Engineering an antibody Fv against an Imm6 family immunity protein

Target, from Bacillus haynesii: MDNIFLDNLKDEVKVGFVLTVAERVFSVISKDDERYPEGREALNKSWLWVESYAVTGDDLYELIDDNADFTGISEFAEEEEDLNIARLWSLLVDAVAYTSWEAYKKRKSKIFTTSVRGY

Starting Fv: VH: QVQLVQSGGGVVQPRRSLRLSCAASGFNIFIYDMHWVRQAPGKGLEWVAVIQGFEGNKYYADSVKGRFTVSRDNSKNTLYLQMNSLRAEDTSVYYCARARPRRLETGISPTVFKTWGQGTLVTVSS VL: QPVLTQPPSASGSPGQRVTISCSGSSSNIGSNDVNWYQQLPGTAPKLLIYSNNKRPSGVPDRFSGSKSGTSASLAISGLQSEDEAVYYCAAADSSSPYIVVFGGGTKLTVL

In silico complex, binder last:
Amino acid sequence: MDNIFLDNLKDEVKVGFVLTVAERVFSVISKDDERYPEGREALNKSWLWVESYAVTGDDLYELIDDNADFTGISEFAEEEEDLNIARLWSLLVDAVAYTSWEAYKKRKSKIFTTSVRGY
Amino acid sequence: QVQLVQSGGGVVQPRRSLRLSCAASGFNIFIYDMHWVRQAPGKGLEWVAVIQGFEGNKYYADSVKGRFTVSRDNSKNTLYLQMNSLRAEDTSVYYCARARPRRLETGISPTVFKTWGQGTLVTVSS
Amino acid sequence: QPVLTQPPSASGSPGQRVTISCSGSSSNIGSNDVNWYQQLPGTAPKLLIYSNNKRPSGVPDRFSGSKSGTSASLAISGLQSEDEAVYYCAAADSSSPYIVVFGGGTKLTVL
């Protein structure tokens, strides 16, 4: 009981620190930048996982790299010519990717725990 | 600004070893599937190996399994290919390539290689 | 031996349309998306077509791809001298997950 609870808090705290740094970095991007809404959505959904687990890892993955049209925040990092701005987008990609990975691990752990308990 | 810069090639005798390096910039190799693809002189492309993003699961072509090891050093943002027990048929230009981020819940690994290294020639001869 | 079968060569004159075929099986092309790569002499491959028929930014619309069953096709319209290259199809193969299979390559000559 206590170890499962502490593990959950520990994972969410780690993601919270990563997202806090990502928010500071993202604040450099102008709200008038046409790419801003996608970055904002990616961070908002990452926080939604931290707060309530309401998104899956694949929901977050689609914000990084959408196969349909080569769109997503990873393309913003790749296409940006200003190296300082490109690194800001790359850090945002890393933060969302890390959240996606933690969301996947959490979901996999919940499935195993439920099966073992015979719920 | 995404870039892969390769090094470590050369001429080597059969049954010897060589390690190739592929240094990444503009992205974090921890989150992407990183591949090795080779091309023998005058021949086509042959897939060699992958190290998956995150967990780092490794998979190899049958032609190199047991002899080659793919790895990464996340602190140096660098992909490696350790090639042991080299044979004449391993003579090729070796490319590193980045695939799209892996879909974690479906397990599907995208096979699209948009970013390639410049290639490194390995010649195995006596 | 390449898993996917391509003709070893193709040719056309400037302004013409050429197609390059790629044939596979149910475990690769039949179950997975096809990508196409262009390799100019002495250079690394370049992504030309992904997800069967989509073009990355910077690839002209005279390049197009299609897939039907276990076969795929690359079409190049308005052929130009700089299109002289080797073209490779590629797909994942579900019978051995995580592997990528390539065609043998088609050398396109612009006459």

The site is largely helical. The target presents acidic residues (D58, E62, D65, E75, E78, D94), aromatic rings (Y61, W101, Y104) and a loop bearing F70. Numbering runs sequentially along each chain. All structures and outcomes are computed predictions, with no binding measured. Each trial alters the parent sequence, meaning the best design so far.

Trial 1. Swapping in heavy-chain N28S + light-chain Y50F is predicted to leave binding about as strong. The shorter serine loses most of the asparagine's contact with target D94, while phenylalanine lies against target D69 and F70 as tyrosine does, suggesting that the tyrosine hydroxyl matters little. The parent sequence stays.

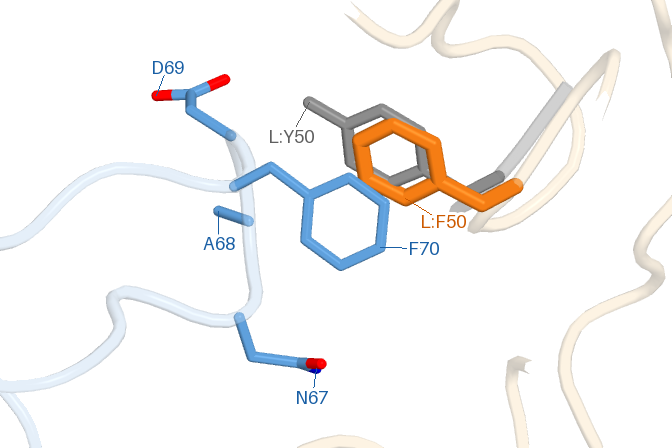
Light-chain Y50F beside target D69 and F70, with the old side chain gray, the new one orange and target residues blue. Only one of the repeated predictions is pictured each time, with dashes for its possible hydrogen bonds; the description keeps to bonds found in a majority of the models.

Trial 2. The heavy-chain R98S + light-chain K54E variant is predicted to perform far worse than the parent sequence, and is dropped. In the parent, the arginine forms a salt bridge with target E78 and the lysine hydrogen-bonds to the backbone of target A68. The variant cannot be placed reliably, but losing two positive charges and adding a negative one plausibly suits this acidic surface poorly.

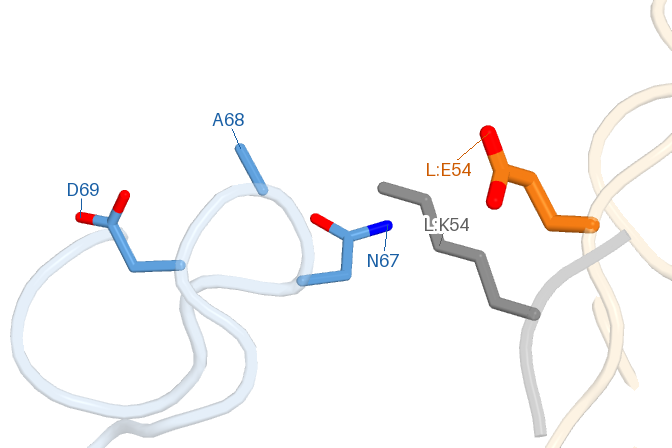
Light-chain K54E with target N67, A68 and D69.

Trial 3. With heavy-chain R100K+P101L + light-chain Y50H, predicted binding improves. Lysine keeps the salt bridge to target D65 but lacks arginine's hydrogen bond to N67. Leucine keeps the backbone hydrogen bond to target Y61 and shifts its packing from D65 to I64, a likelier partner for a hydrocarbon. Histidine preserves the contacts with target D69 and F70, while heavy-chain L104 loses a backbone hydrogen bond to target D58. No single change can be credited, and all three enter the parent sequence.

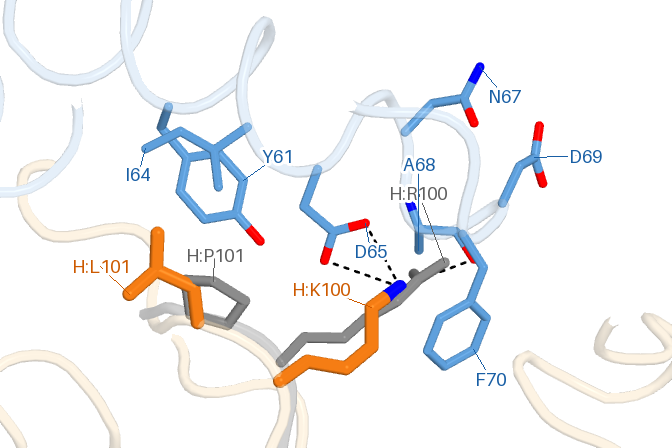
Heavy-chain R100K+P101L with target Y61, I64, D65, N67 and F70.

Trial 4. Introducing heavy-chain I31V+F54D+K114N is expected to make a much weaker binder, so the parent sequence stands. In the parent, isoleucine meets target A97, phenylalanine covers A97 and W101, and lysine bridges E75 and E78. No dependable bound structure emerges for the variant, so lost nonpolar packing and lost charge pairing are both possible causes.

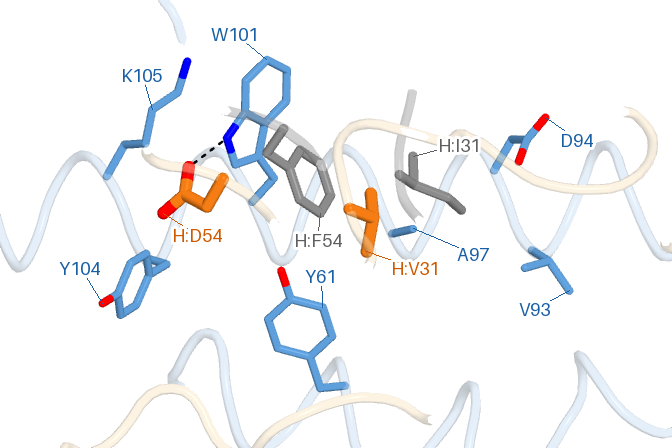
Heavy-chain I31V+F54D with target D94, A97 and W101.

Trial 5. The heavy-chain R103L+E105T variant performs worse than the parent sequence in the prediction, and is set aside. The arginine's salt bridge to target E62 and its packing on Y61 disappear, as does the glutamate's bridge to target R107. Threonine removes a negative charge near target D58 and hydrogen-bonds to it, apparently too little compensation.

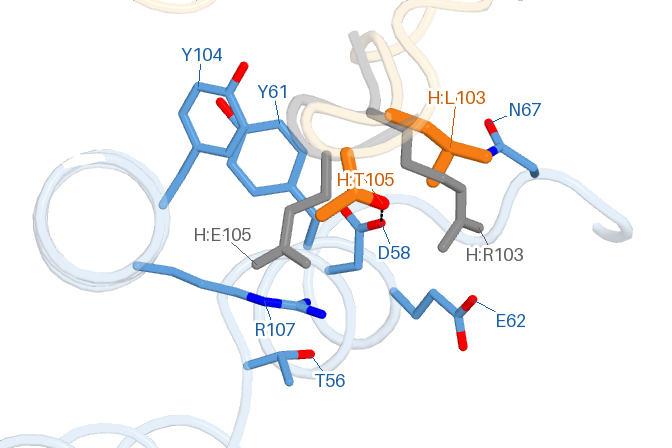
Heavy-chain R103L+E105T among target D58, Y61, E62 and R107.

Trial 6. For heavy-chain R98Q+R103W, computed binding worsens sharply. Glutamine has no lasting contact and tryptophan rests on target D58, so the bridges to target E78 and E62 both go. Heavy-chain K114 also loses its bridge to target E75, and packing on the target's F70 loop thins. Neutral side chains seem poor replacements for this pair of arginines, and neither is kept.

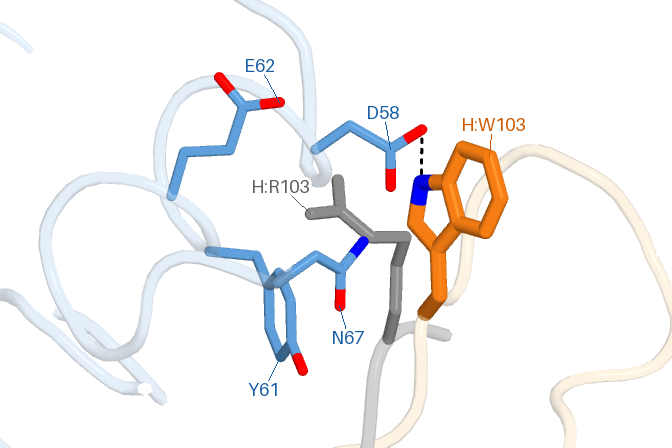
Heavy-chain R103W near target D58, Y61 and E62.

Trial 7. Substituting heavy-chain Y32F + light-chain S57D is predicted to give a weaker binder. Phenylalanine loses the tyrosine's glancing contact with target S74 and V93, and aspartate sits near target E79, where repulsion is likely. Heavy-chain R103 also stops packing against target D58. The parent sequence is retained.

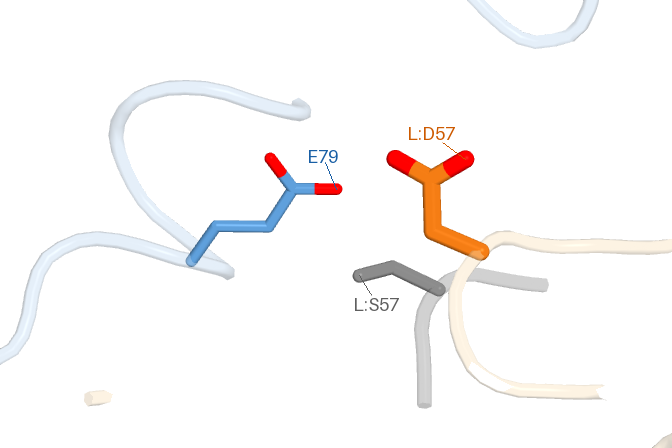
Light-chain S57D beside target E79.

Trial 8. The heavy-chain Y32R+R98I+L101I variant is modelled as binding worse than the parent sequence, and is discarded. The salt bridge to target E78 passes from heavy-chain position 98 to 32, and heavy-chain I101 adds packing and a backbone hydrogen bond to target D65. Light-chain H50 loses contact with target D69. These exchanges do not clearly explain the decline.

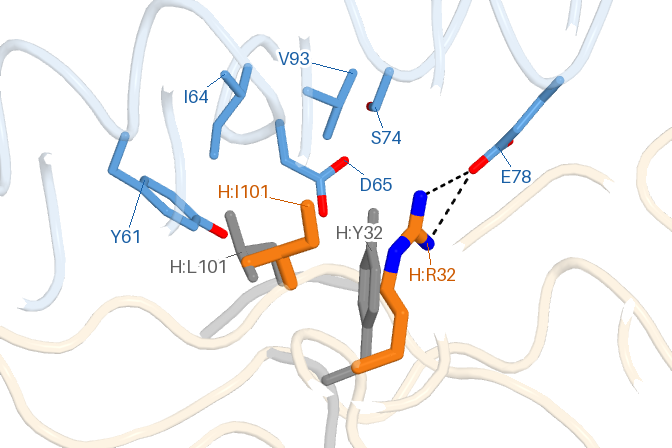
Heavy-chain Y32R+L101I with target Y61, I64, D65 and E78.

Trial 9. With heavy-chain A99P+V112L, modelled binding improves, and both changes are carried forward. The larger leucine stays against target F70, which light-chain P56 now also meets. Proline, like alanine, makes no sustained target contact, though it may stiffen the loop. Better enclosure of F70 may outweigh the losses: heavy-chain E105 gives up hydrogen bonds to target G57 and D58, and light-chain H50 leaves target D69.

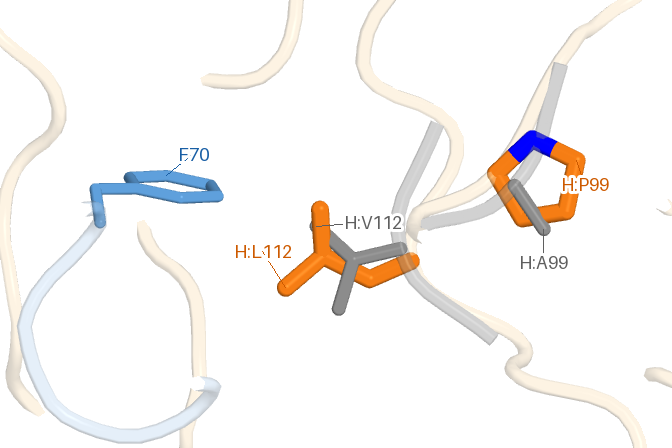
Heavy-chain A99P+V112L with target F70.

Trial 10. Swapping in heavy-chain L104F+S109T is expected to yield a stronger binder, which becomes the parent sequence. Phenylalanine keeps leucine's contacts with target W101 and Y104 and adds S100, while neither serine nor threonine steadily touches the target. Heavy-chain F54 gains target Y98, although heavy-chain I31 slips from target A97 and heavy-chain K100 loses its bridge to target D65 and its contact with F70. A ring nestled among aromatic neighbours is the likelier source of the gain, but it is not tested alone.

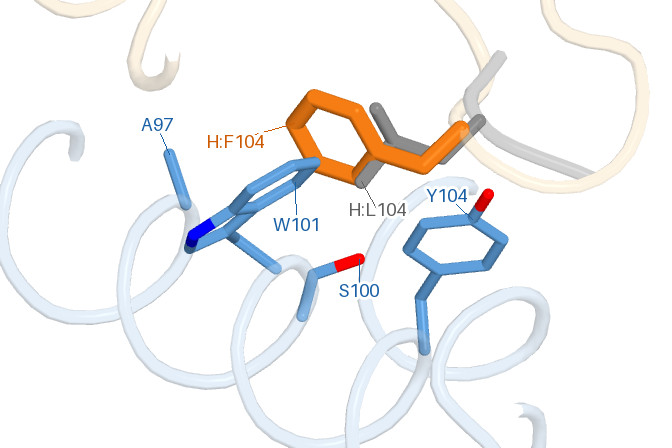
Heavy-chain L104F with target S100, W101 and Y104.

Trial 11. The heavy-chain F54Y+L101Y + light-chain P56G variant is predicted to fare far worse than the parent sequence, and is dropped. Both tyrosines hydrogen-bond to the backbone of target A97. However, heavy-chain position 54 stops packing on target A97 and Y98, position 101 loses its backbone bond to target Y61, and glycine only grazes target F70. The new polar contacts apparently cannot repay the disturbed fit.

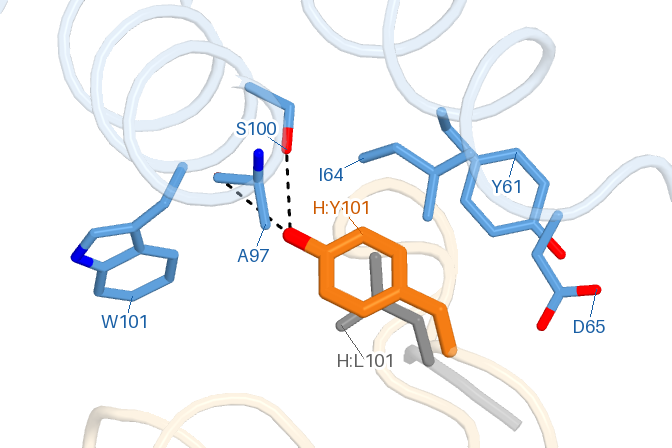
Heavy-chain L101Y among target Y61, I64, D65 and A97.

Trial 12. For heavy-chain E55F+F104L, predicted binding worsens. The new phenylalanine extends from target W101 to Y104 and K105, but the restored leucine gives up target S100. Heavy-chain F54 also loses target Y98, and heavy-chain N28 its hydrogen bond to target D94. This supports, without proving, a preference for a ring at heavy-chain position 104. The parent sequence stays.

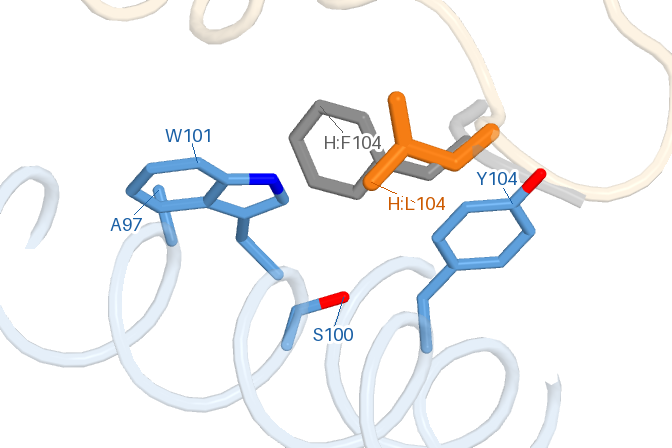
Heavy-chain F104L with target S100, W101 and Y104.

Trial 13. Introducing heavy-chain K100Q+R103G is computed to weaken binding, and neither change is kept. In the parent, lysine lies against target D65 and hydrogen-bonds to N67, while arginine bridges target D58 and E62 and rests on Y61. Their replacements merely brush the surface, suggesting that reach and positive charge matter here.

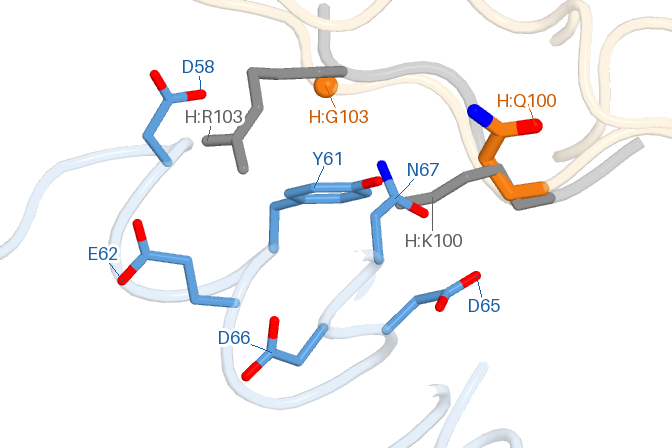
Heavy-chain K100Q+R103G with target D58, Y61, E62, D65 and N67.

Trial 14. The heavy-chain N28V+I31E variant is predicted to perform worse than the parent sequence, which stands. Valine cannot make the asparagine's hydrogen bond to target D94, and glutamate brings a probably repulsive charge to that same residue. Heavy-chain F54 also loses contact with target A97.

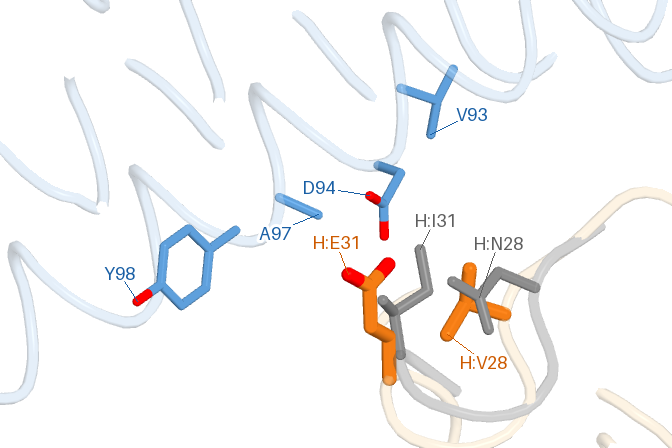
Heavy-chain N28V+I31E near target V93, D94 and A97.

The best design comes from trial 10 and carries heavy-chain A99P+R100K+P101L+L104F+S109T+V112L + light-chain Y50H. It is predicted to bind far better than the starting Fv, with a confidently modelled interface.

Final Fv: VH: QVQLVQSGGGVVQPRRSLRLSCAASGFNIFIYDMHWVRQAPGKGLEWVAVIQGFEGNKYYADSVKGRFTVSRDNSKNTLYLQMNSLRAEDTSVYYCARPKLRRFETGITPTLFKTWGQGTLVTVSS VL: QPVLTQPPSASGSPGQRVTISCSGSSSNIGSNDVNWYQQLPGTAPKLLIHSNNKRPSGVPDRFSGSKSGTSASLAISGLQSEDEAVYYCAAADSSSPYIVVFGGGTKLTVL

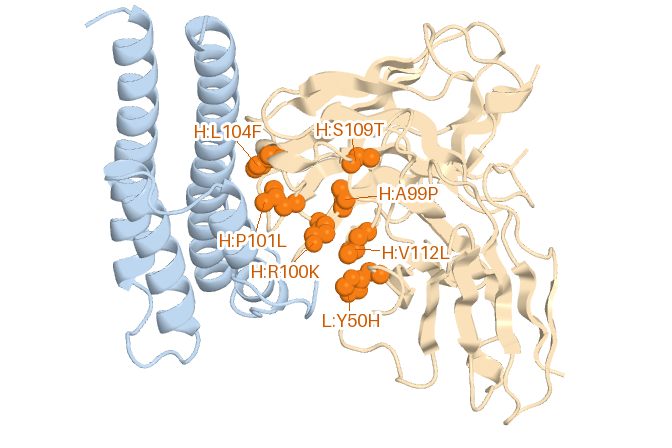
The whole final complex, with the target pale blue, the binder pale orange and side chains that differ from the start as orange spheres.

The predictions favor an interface led by the third heavy-chain binding loop, though individual roles are inferred from grouped changes. They favor complementary charges: heavy-chain R98 and K114 facing target E78, with K114 also reaching E75, heavy-chain R103 facing target D58 and E62, and heavy-chain E105 facing target R107. Polar heavy-chain N28 and K100 supply hydrogen bonds to target D94 and N67.

For packing, they favor phenylalanines at heavy-chain 54 and 104 around target W101, leucine at heavy-chain 101 against target Y61 and I64, and nonpolar heavy-chain L112 and light-chain L47 and P56 around target F70. They disfavor neutralizing the bridging residues, adding acids near target A68, E79 or D94, and trading close packing for extra hydrogen bonds.